The target is dihydroneopterin aldolase from Novosphingobium, a folate-synthesis enzyme, possibly represented here by one domain. The site is a largely helical surface with adjoining loops, mixing charged and nonpolar side chains.

Target sequence: MESVISLRPAPVAGYEVAETVVRLSGFEVMAAVGVNHGEIGRRQPLVIYAELGLGVGAIDRLEQTVDYRDIGAAAEQLARTHIDLIESFARQLGEACLGMGSVLWARVRIDKPEAVDNGMASVSVMVRRGDLNRTPH

The starting binder is a nanobody: QVQLVESGGGLVQAGGSLRLSCAASGFTGEPILMAWYRQAPGKEREWVAAIFTAVGKTKYADSVKGRFTISRDNAKNTVYLQMNSLKPEDTAVYYCYVNSNGQYWGQGTQVTVSA

Co-folded model of the target and the binder:
């Protein structure tokens, strides 16, 4: 198994990059979500926070990273279809993020501001590039 | 039921070319992205290339950029990987990946590049 731990360079002052995280924070989409009668057939705001863990080492080339605008585009596309639960929305977005590059894990938080009168309902789902027992259905 | 069927793998000499295909069926919506991964013996599965279906944007791992091309059939739901200037380091099982209302993996196709 190749290590994701950054190798220490020669004895020159500096630091080693152990992990890089790409974030999209506070991204709002109008999504068709929820199972309540008043939610069917309408869109509501979701506020999305996505974090993508990349591999070890310095990132100096475009192909080594993920364009955070691709995360937003995926969220917008997902928002166009009805999804019953924000847990499912978060999982599906996280799964899409795993395919956007050399992404080891993705964590997606979704805030649903209209779910309650006082405060905000929220879910967070983390997906990881898994072991071999994650077979397709 | 969603199914992914890879084809096009095989044995090829270094410097040669292969074209992998992944026929996807059973989807009810437009995929967010389609991608190829590979896994060499004793190594972790490695992302190789992706195509973002809405705009056709493509991305490639550093190790294959300039040599591999991912593309999608206009008739939809088939993704290809054109692999040129193949090297022994490209030897692996290649897996198709589709993200569309969930994530789906193919069974893999073996690519072997001899020196």
């Amino acid at each position: 198994m190749e290590s994701v731990i950054s190798l220490r360079p020669a004895p020159v002052a500096g630091y080693e990059v152990a992990e890089t995280v790409v974030r999209l924070s506070g991204f709002e989409v109008m999504a068709a979500v929820g199972v309540n009668h008043g939610e069917i057939g309408r869109r509501q705001p979701l506020v999305i926070y996505a974090e993508l863990g990349l591999g070890v080492g310095a990132i100096d080339r475009l192909e080594q990273t993920v364009d955070y605008r691709d995360i937003g585009a995926a969220a917008e596309q997902l928002a166009r279809t009805h999804i019953d639960l924000i847990e499912s929305f978060a999982r599906q977005l996280g799964e899409a993020c795993l395919g956007m590059g050399s992404v080891l894990w993705a964590r997606v938080r979704i805030d649903k501001p209209e779910a309650v009168d006082n405060g905000m309902a929220s879910v967070s789902v983390m997906v990881r590039r898994g072991d071999l027992n994650r077979t397709p259905h | 039921q969603v199914q992914l069927v890879e084809s096009g793998g095989g044995l090829v000499q270094a410097g040669g070319s292969l074209r992998l295909s992944c026929a996807a069926s059973g989807f009810t919506g437009e995929p967010i992205l389609m991608a190829w991964y590979r896994q060499a013996p004793g190594k972790e599965r490695e992302w190789v290339a992706a195509i973002f279906t809405a705009v056709g944007k493509t991305k490639y791992a550093d190790s294959v950029k300039g040599r591999f091309t991912i593309s999608r059939d206009n008739a939809k739901n088939t993704v290809y990987l054109q692999m040129n200037s193949l090297k022994p380091e490209d030897t692996a099982v290649y897996y198709c990946y589709v993200n569309s209302n969930g994530q789906y993996w193919g069974q893999g196709t073996q690519v072997t590049v001899s020196a």

Numbering runs sequentially along each chain, not by an antibody scheme. Every structure and outcome here is computed, and none is measured in a laboratory. Each mutant alters the binder and is compared with the incumbent, the best design so far.

What does Tyr97Lys do in CDR3, where the tyrosine hydrogen-bonds to the backbone of target Glu95?

Prediction: The mutant underperforms badly in silico and has no reliable pose. A flexible, charged lysine probably replaces neither the ring's shape nor its well-placed hydroxyl.

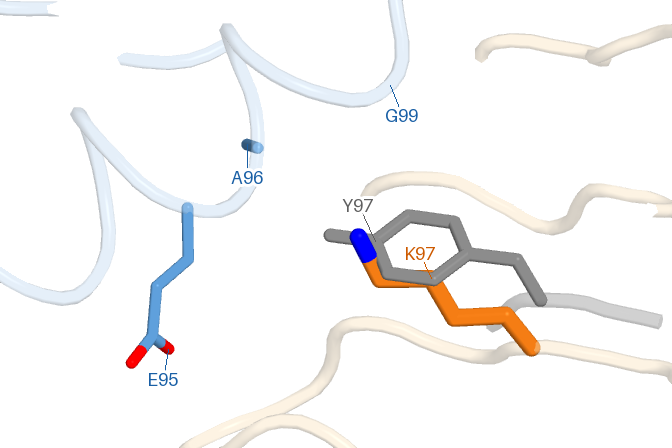
Tyr97Lys near target Glu95, Ala96 and Gly99, with the old side chain gray, the new one orange and target residues blue. Dashes in these pictures mark polar contacts in a single prediction; the text goes by what most predictions agree on, which may be fewer bonds.

CDR2's Lys57 forms salt bridges with target Asp67 and Asp70. How does Lys57His fare?

Prediction: It falls far below the incumbent in silico, with no dependable placement. Histidine is shorter and mostly uncharged, so it likely serves these aspartates poorly.

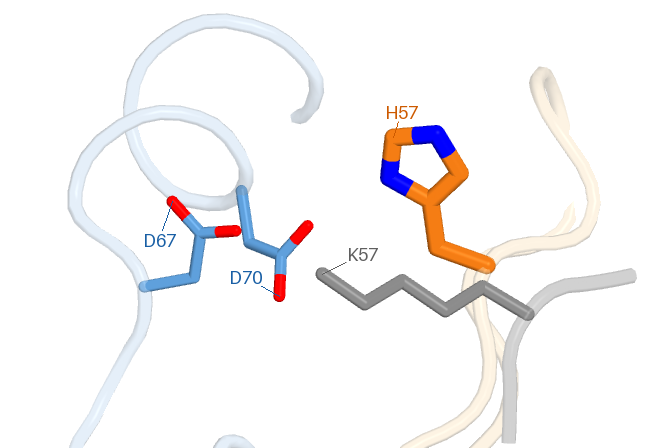
Lys57His beside target Asp67 and Asp70.

Phe52 in CDR2 rests against target Asp70 and Met100, while Asn101 in CDR3 grazes target Gln92. What follows from Phe52Ile with Asn101Ser?

Prediction: The pair outperforms in silico and becomes the incumbent. Both positions keep their contacts, and binder Ala54 now meets target Ala73. The smaller isoleucine may let CDR2 settle closer, though neither mutation is tested alone.

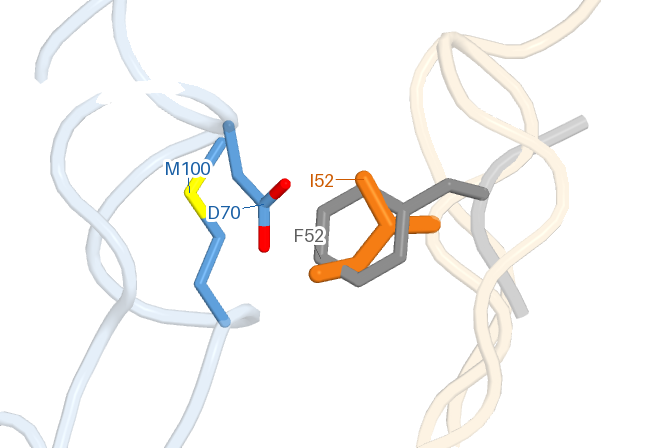
Phe52Ile beside target Asp70 and Met100.

What about Val55Thr, Lys57Phe, Lys59Asp and Ser101Gly together? Val55 skims target Asp70 and Ala73, Lys57 pairs with the aspartates, Lys59 hydrogen-bonds to the backbone of target Thr65 and Met100, and Ser101 brushes target Gln92.

Prediction: This mutant underperforms heavily in silico, and its pose is uncertain. Removing two positive charges and adding a negative one beside an acidic patch is a plausible cause.

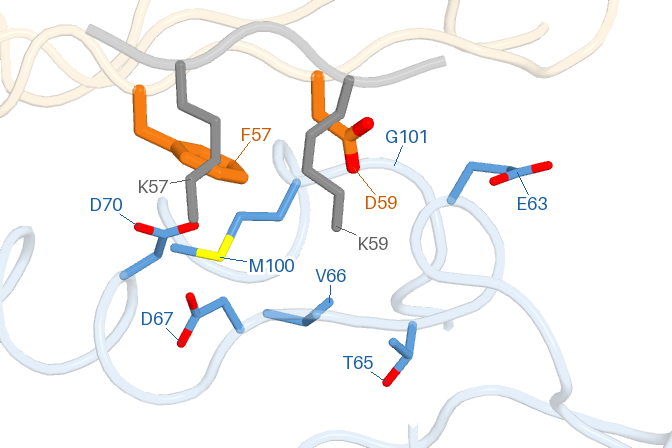
Lys59Asp and Lys57Phe near target Thr65, Asp67, Asp70 and Met100.

CDR1's Leu33 lies against target Gly99, which CDR2's Ala50 just reaches; Ala54 meets target Ala73, and Lys57 holds the aspartates. How do Leu33Tyr, Ala50Ser, Ala54Thr and Lys57Arg do together?

Prediction: They underperform by a wide margin in silico, leaving no trustworthy pose. Larger side chains may crowd the close approach to target Gly99 and Ala73, but no single mutation can be blamed.

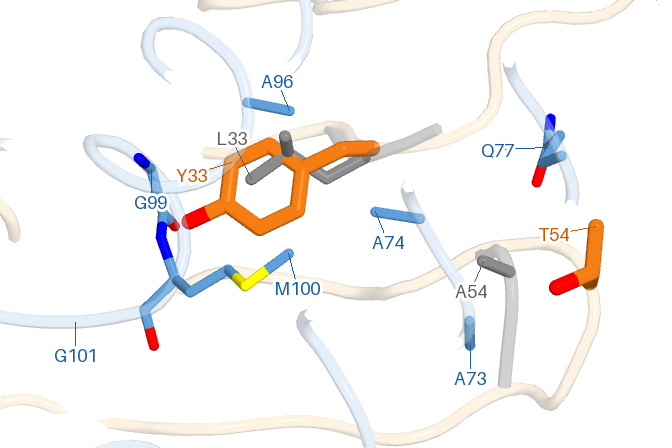
Leu33Tyr and Ala54Thr, overlaid on the incumbent's pose, near target Ala73, Gln77 and Gly99.

What does Lys57Arg do alone, at the position bridging target Asp67 and Asp70?

Prediction: It ties in silico and is not kept. Arginine preserves both salt bridges, consistent with a need for a long cation, but comes near the like charge of target Arg69. Binder Tyr37 and Tyr97 lose their hydrogen bonds to the target backbone.

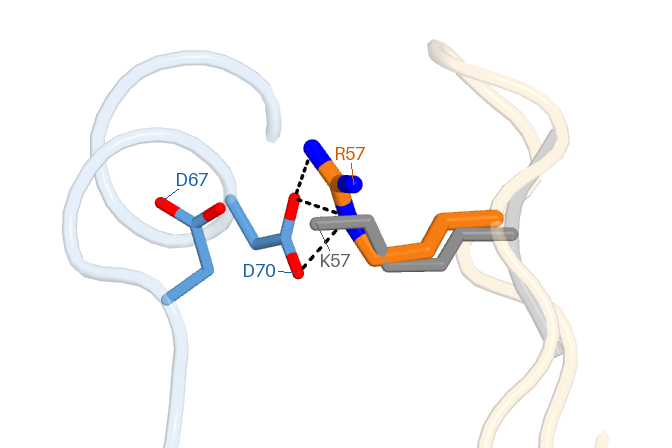
Lys57Arg with target Asp67 and Asp70.

In CDR3, Tyr97 bonds to the backbone of target Glu95 and Asn99 leans on target Ala96. What happens with Tyr97Lys plus Asn99Tyr?

Prediction: The incumbent stays, as this mutant underperforms in silico. Lys97 finds no lasting partner, while Tyr99 spreads over target Glu95, Ala96 and Gly99. The new ring may partly make up for the lost one.

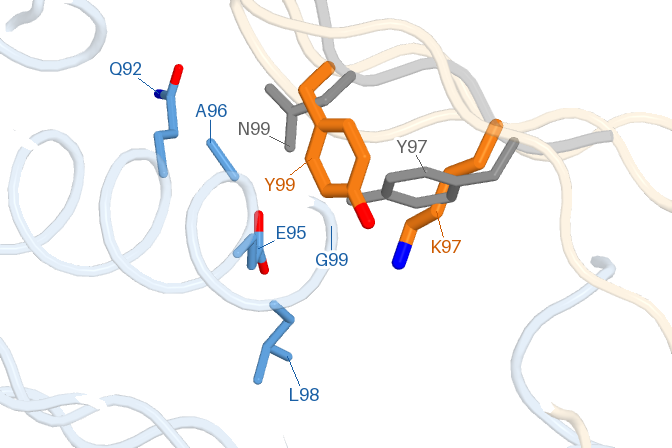
Asn99Tyr and Tyr97Lys near target Glu95, Ala96 and Gly99.

Val55 in CDR2 makes only glancing contact with target Asp70 and Ala73. What is the effect of Val55Gly?

Prediction: Performance in silico is essentially unchanged, and valine stays. Gly55 has no stable contact, and binder Ala54 leaves target Ala73. Binder Tyr37 and Tyr97 lose their hydrogen bonds, though Tyr37 picks up target Leu132. The valine seems to contribute little.

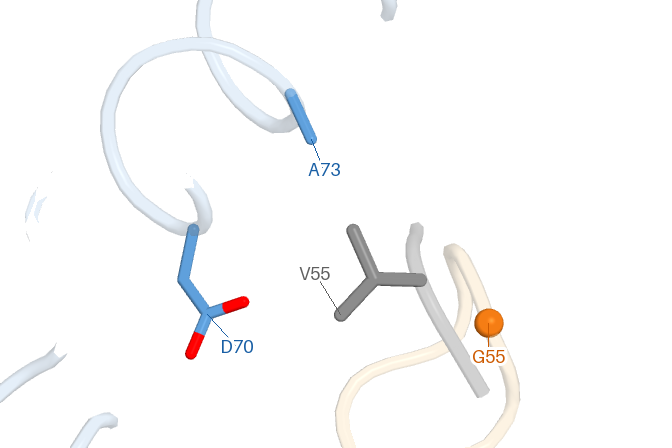
Val55Gly near target Asp70 and Ala73.

CDR2's Lys59 donates hydrogen bonds to the backbone of target Thr65 and Met100. How does Lys59Phe compare?

Prediction: It underperforms severely in silico, with no credible pose. A phenyl ring cannot donate those bonds, which probably leaves the backbone carbonyls unpartnered.

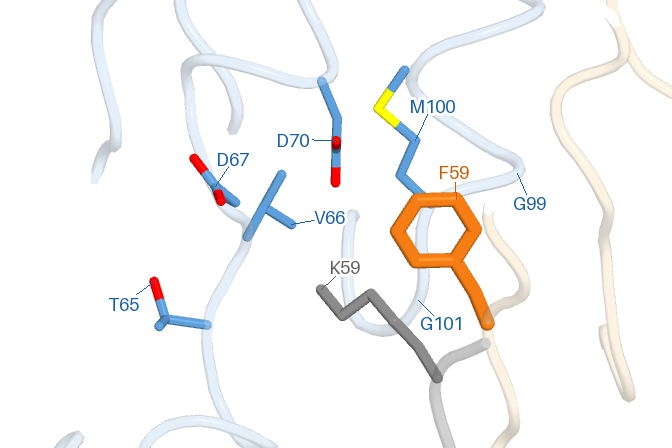
Lys59Phe near target Thr65, Asp67 and Met100.

Glu30 in CDR1 bonds through its backbone to target Gln77, and Gln103 in CDR3 lies against target Glu95. What do Glu30Asn and Gln103Asn bring?

Prediction: The mutant runs level in silico and is set aside. Asn30 keeps the backbone bond, and Asn103 adds a hydrogen bond to target Glu95. Binder Asn99 and Arg45 gain bonds to target Gln92 and Asn133, respectively. These contacts do not explain the tie.

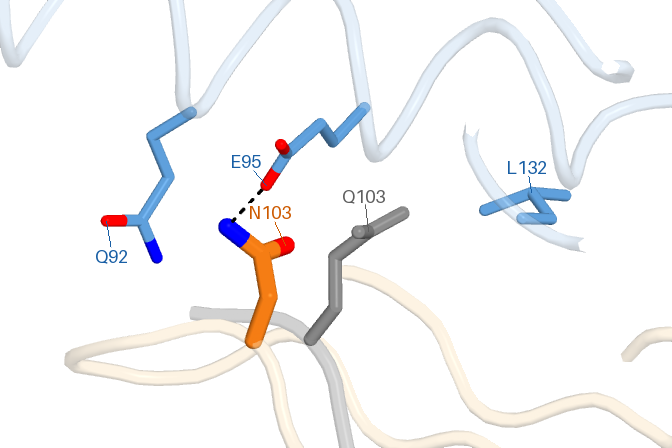
Gln103Asn near target Gln92, Glu95 and Leu132.

Leu33 sits on target Gly99, and Ile52 on target Asp70 and Met100. Where do Leu33Tyr and Ile52Trp leave the design?

Prediction: Far behind in silico, without a convincing pose. Two large rings probably overfill the space around target Gly99 and Met100, although either could be responsible.

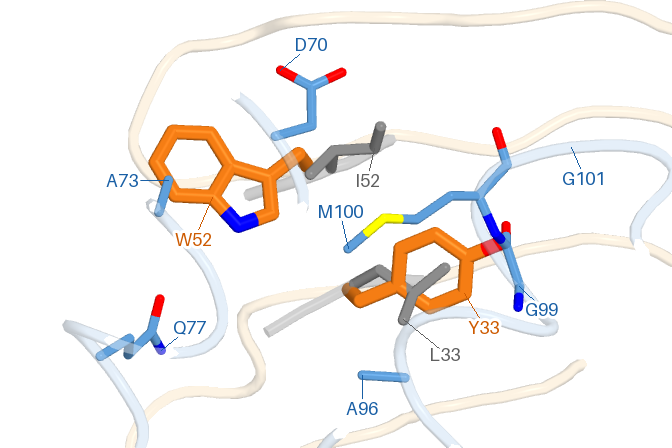
Ile52Trp and Leu33Tyr, overlaid on the incumbent's pose, near target Asp70, Gly99 and Met100.

How does Leu33Gln combine with Gly102Leu? The leucine covers target Gly99, and the CDR3 glycine lightly touches target Gln92 and Glu95.

Prediction: The combination underperforms sharply in silico, and its placement is unresolved. Glutamine may bury a polar group in a nonpolar spot, or leucine may strain a turn suited to glycine.

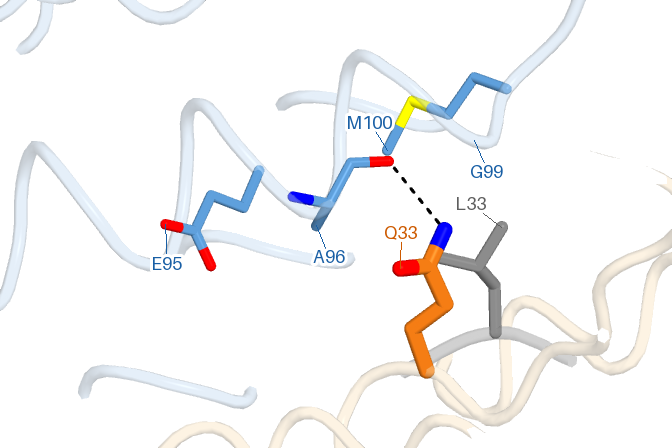
Leu33Gln near target Ala96, Gly99 and Met100.

Tyr97Phe removes only the hydroxyl that bonds to the backbone of target Glu95. What results?

Prediction: It underperforms in silico. Phe97 contacts target Leu132 instead, while binder Tyr37 loses its bond to target Leu98 and binder Trp47 slips off target Met100. The hydroxyl may help position this face, though its bond has lapsed in other mutants without cost.

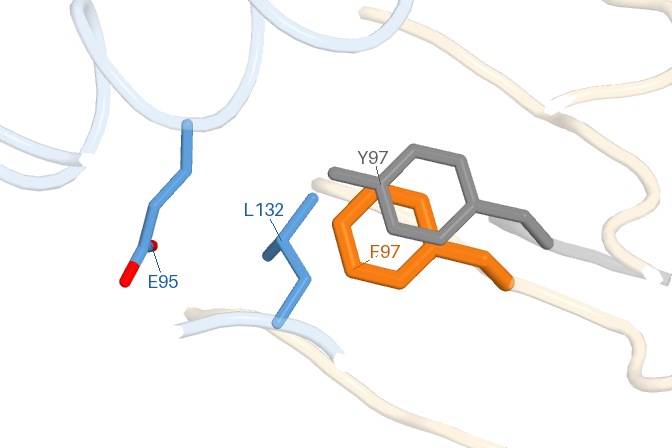
Tyr97Phe with target Glu95 and Leu132.

Asn99 in CDR3 rests on target Ala96. What does Asn99Thr change?

Prediction: This mutant outperforms in silico and takes over as incumbent. Thr99 contacts both target Glu95 and Ala96, and the backbone bond to target Gln77 shifts from binder Glu30 to Ala54. Threonine's compact, methyl-bearing branch likely fits the helix surface better.

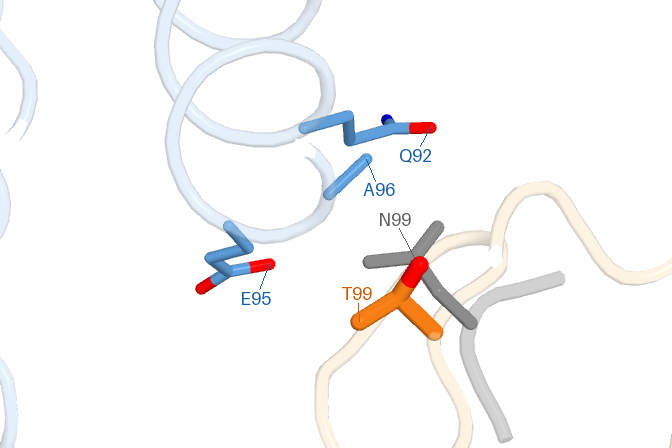
Asn99Thr near target Gln92, Glu95 and Ala96.

With Thr99 in place, Lys57 still bridges target Asp67 and Asp70. How does Lys57Arg fare in this setting?

Prediction: It matches the incumbent in silico, so lysine remains. Arg57 pairs with target Asp70 but not Asp67, and again approaches target Arg69. Keeping a cation on target Asp70 appears sufficient.

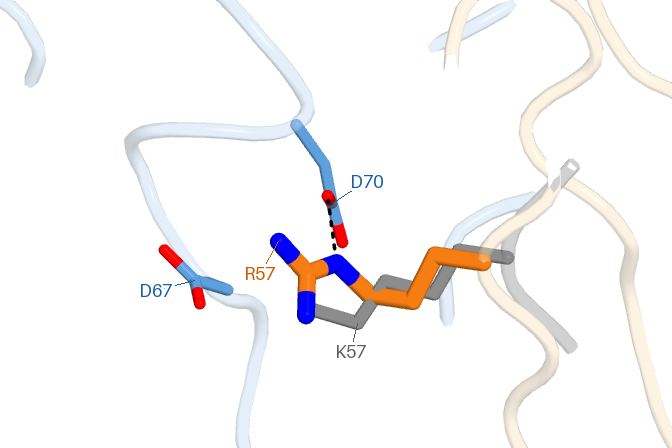
Lys57Arg near target Asp67 and Asp70.

What comes of Leu33Trp, Lys59Asp, Ser101Asn and Gly102Ser? Leu33 now covers target Ala96 and Gly99, Lys59 bonds to target Thr65 and Met100, Ser101 makes a backbone bond to target Arg91, and Gly102 grazes target Arg91 and Glu95.

Prediction: In silico the mutant underperforms greatly, with no settled pose. Losing Lys59's donor group could suffice, judging by Lys59Phe, and tryptophan may add crowding.

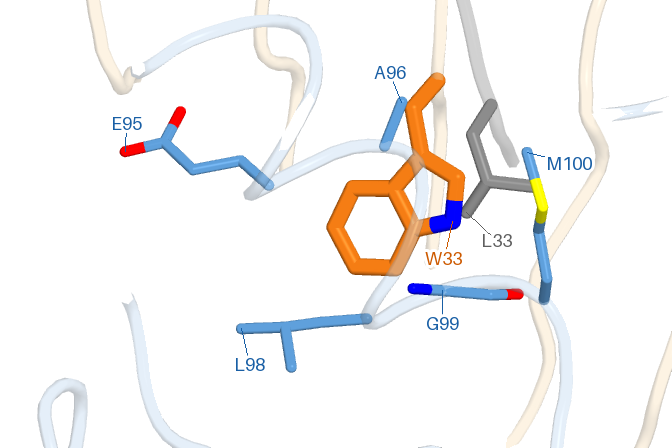
Leu33Trp near target Ala96, Gly99 and Met100.

Leu33 and Lys59 hold those same contacts, Ala54 nestles against target Ala73 and Gln77, and Gln103 lies on target Glu95. How do Leu33Trp, Ala54Asn, Lys59Ile and Gln103Lys perform?

Prediction: They trail the incumbent by a long way in silico, and no pose is dependable. Isoleucine cannot supply Lys59's hydrogen bonds, and added bulk at 33 and 54 may hold the surfaces apart.

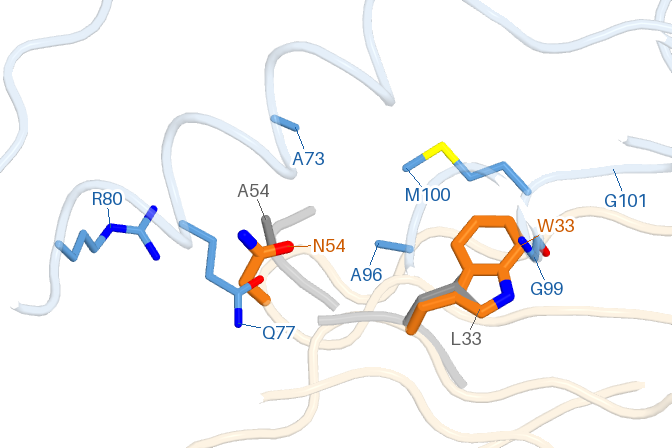
Leu33Trp and Ala54Asn, overlaid on the incumbent's pose, near target Ala73, Gln77, Ala96 and Gly99.

CDR1's Ile32 touches target Ala74, Gln77, Leu78 and Ala96; Leu33 covers target Ala96 and Gly99, Lys57 bridges the aspartates, and Gln103 meets target Glu95. What happens with Ile32Val, Leu33Val, Lys57Arg and Gln103Ala?

Prediction: The set outperforms in silico and becomes the incumbent. Val32 and Ala103 retain their contacts, Val33 also reaches target Met100, and Arg57 pairs with target Asp70. Binder Arg45 loses a backbone bond to target Arg129. Since Lys57Arg alone is neutral, the smaller side chains probably allow a closer fit, though none is isolated.

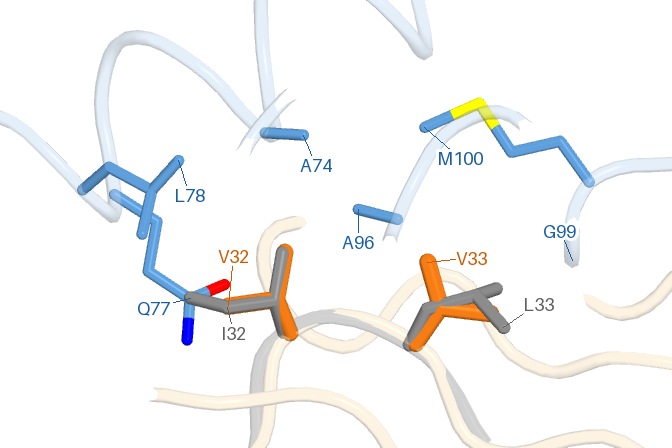
Ile32Val and Leu33Val near target Ala74, Gln77, Leu78, Ala96, Gly99 and Met100.

This last mutant is the best overall, carrying Ile32Val, Leu33Val, Phe52Ile, Lys57Arg, Asn99Thr, Asn101Ser and Gln103Ala. It far outperforms the starting design in silico, with a confidently predicted interface.

Final sequence: QVQLVESGGGLVQAGGSLRLSCAASGFTGEPVVMAWYRQAPGKEREWVAAIITAVGRTKYADSVKGRFTISRDNAKNTVYLQMNSLKPEDTAVYYCYVTSSGAYWGQGTQVTVSA

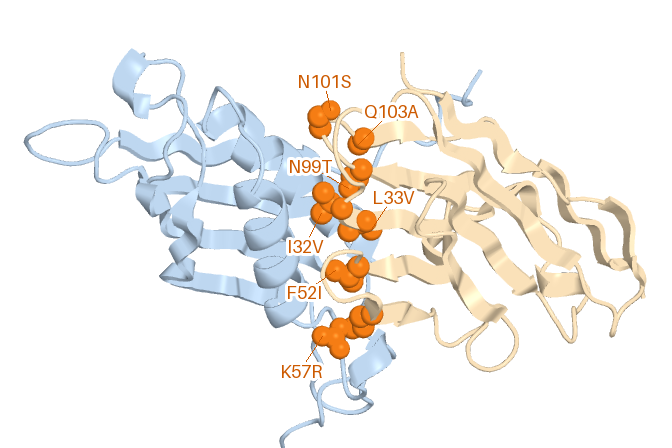
The final complex, with the target pale blue, the binder pale orange and side chains that differ from the start as orange spheres.

Against this target, the predictions favor compact side chains over the surface formed by its Ala74, Leu78, Ala96, Gly99 and Met100: valine at binder positions 32 and 33, isoleucine at 52 and threonine at 99. Alanine suits binder positions 54 and 103. Of these choices, only Thr99 shows its benefit in isolation.

They also favor lysine or arginine at binder position 57, facing target Asp70, and hydrogen-bond donors for the target's backbone: Lys59 for target Thr65 and Met100, and Tyr97 for target Glu95. Binder framework residues Tyr37 and Trp47, never mutated, bond to the backbone of target Leu98 and Gly99, respectively.

The predictions argue against removing the charge at binder position 57 or replacing Lys59 or Tyr97. Large rings at 33 and 52 and a polar residue at 33 also look unfavorable, although that evidence comes only from combined mutations.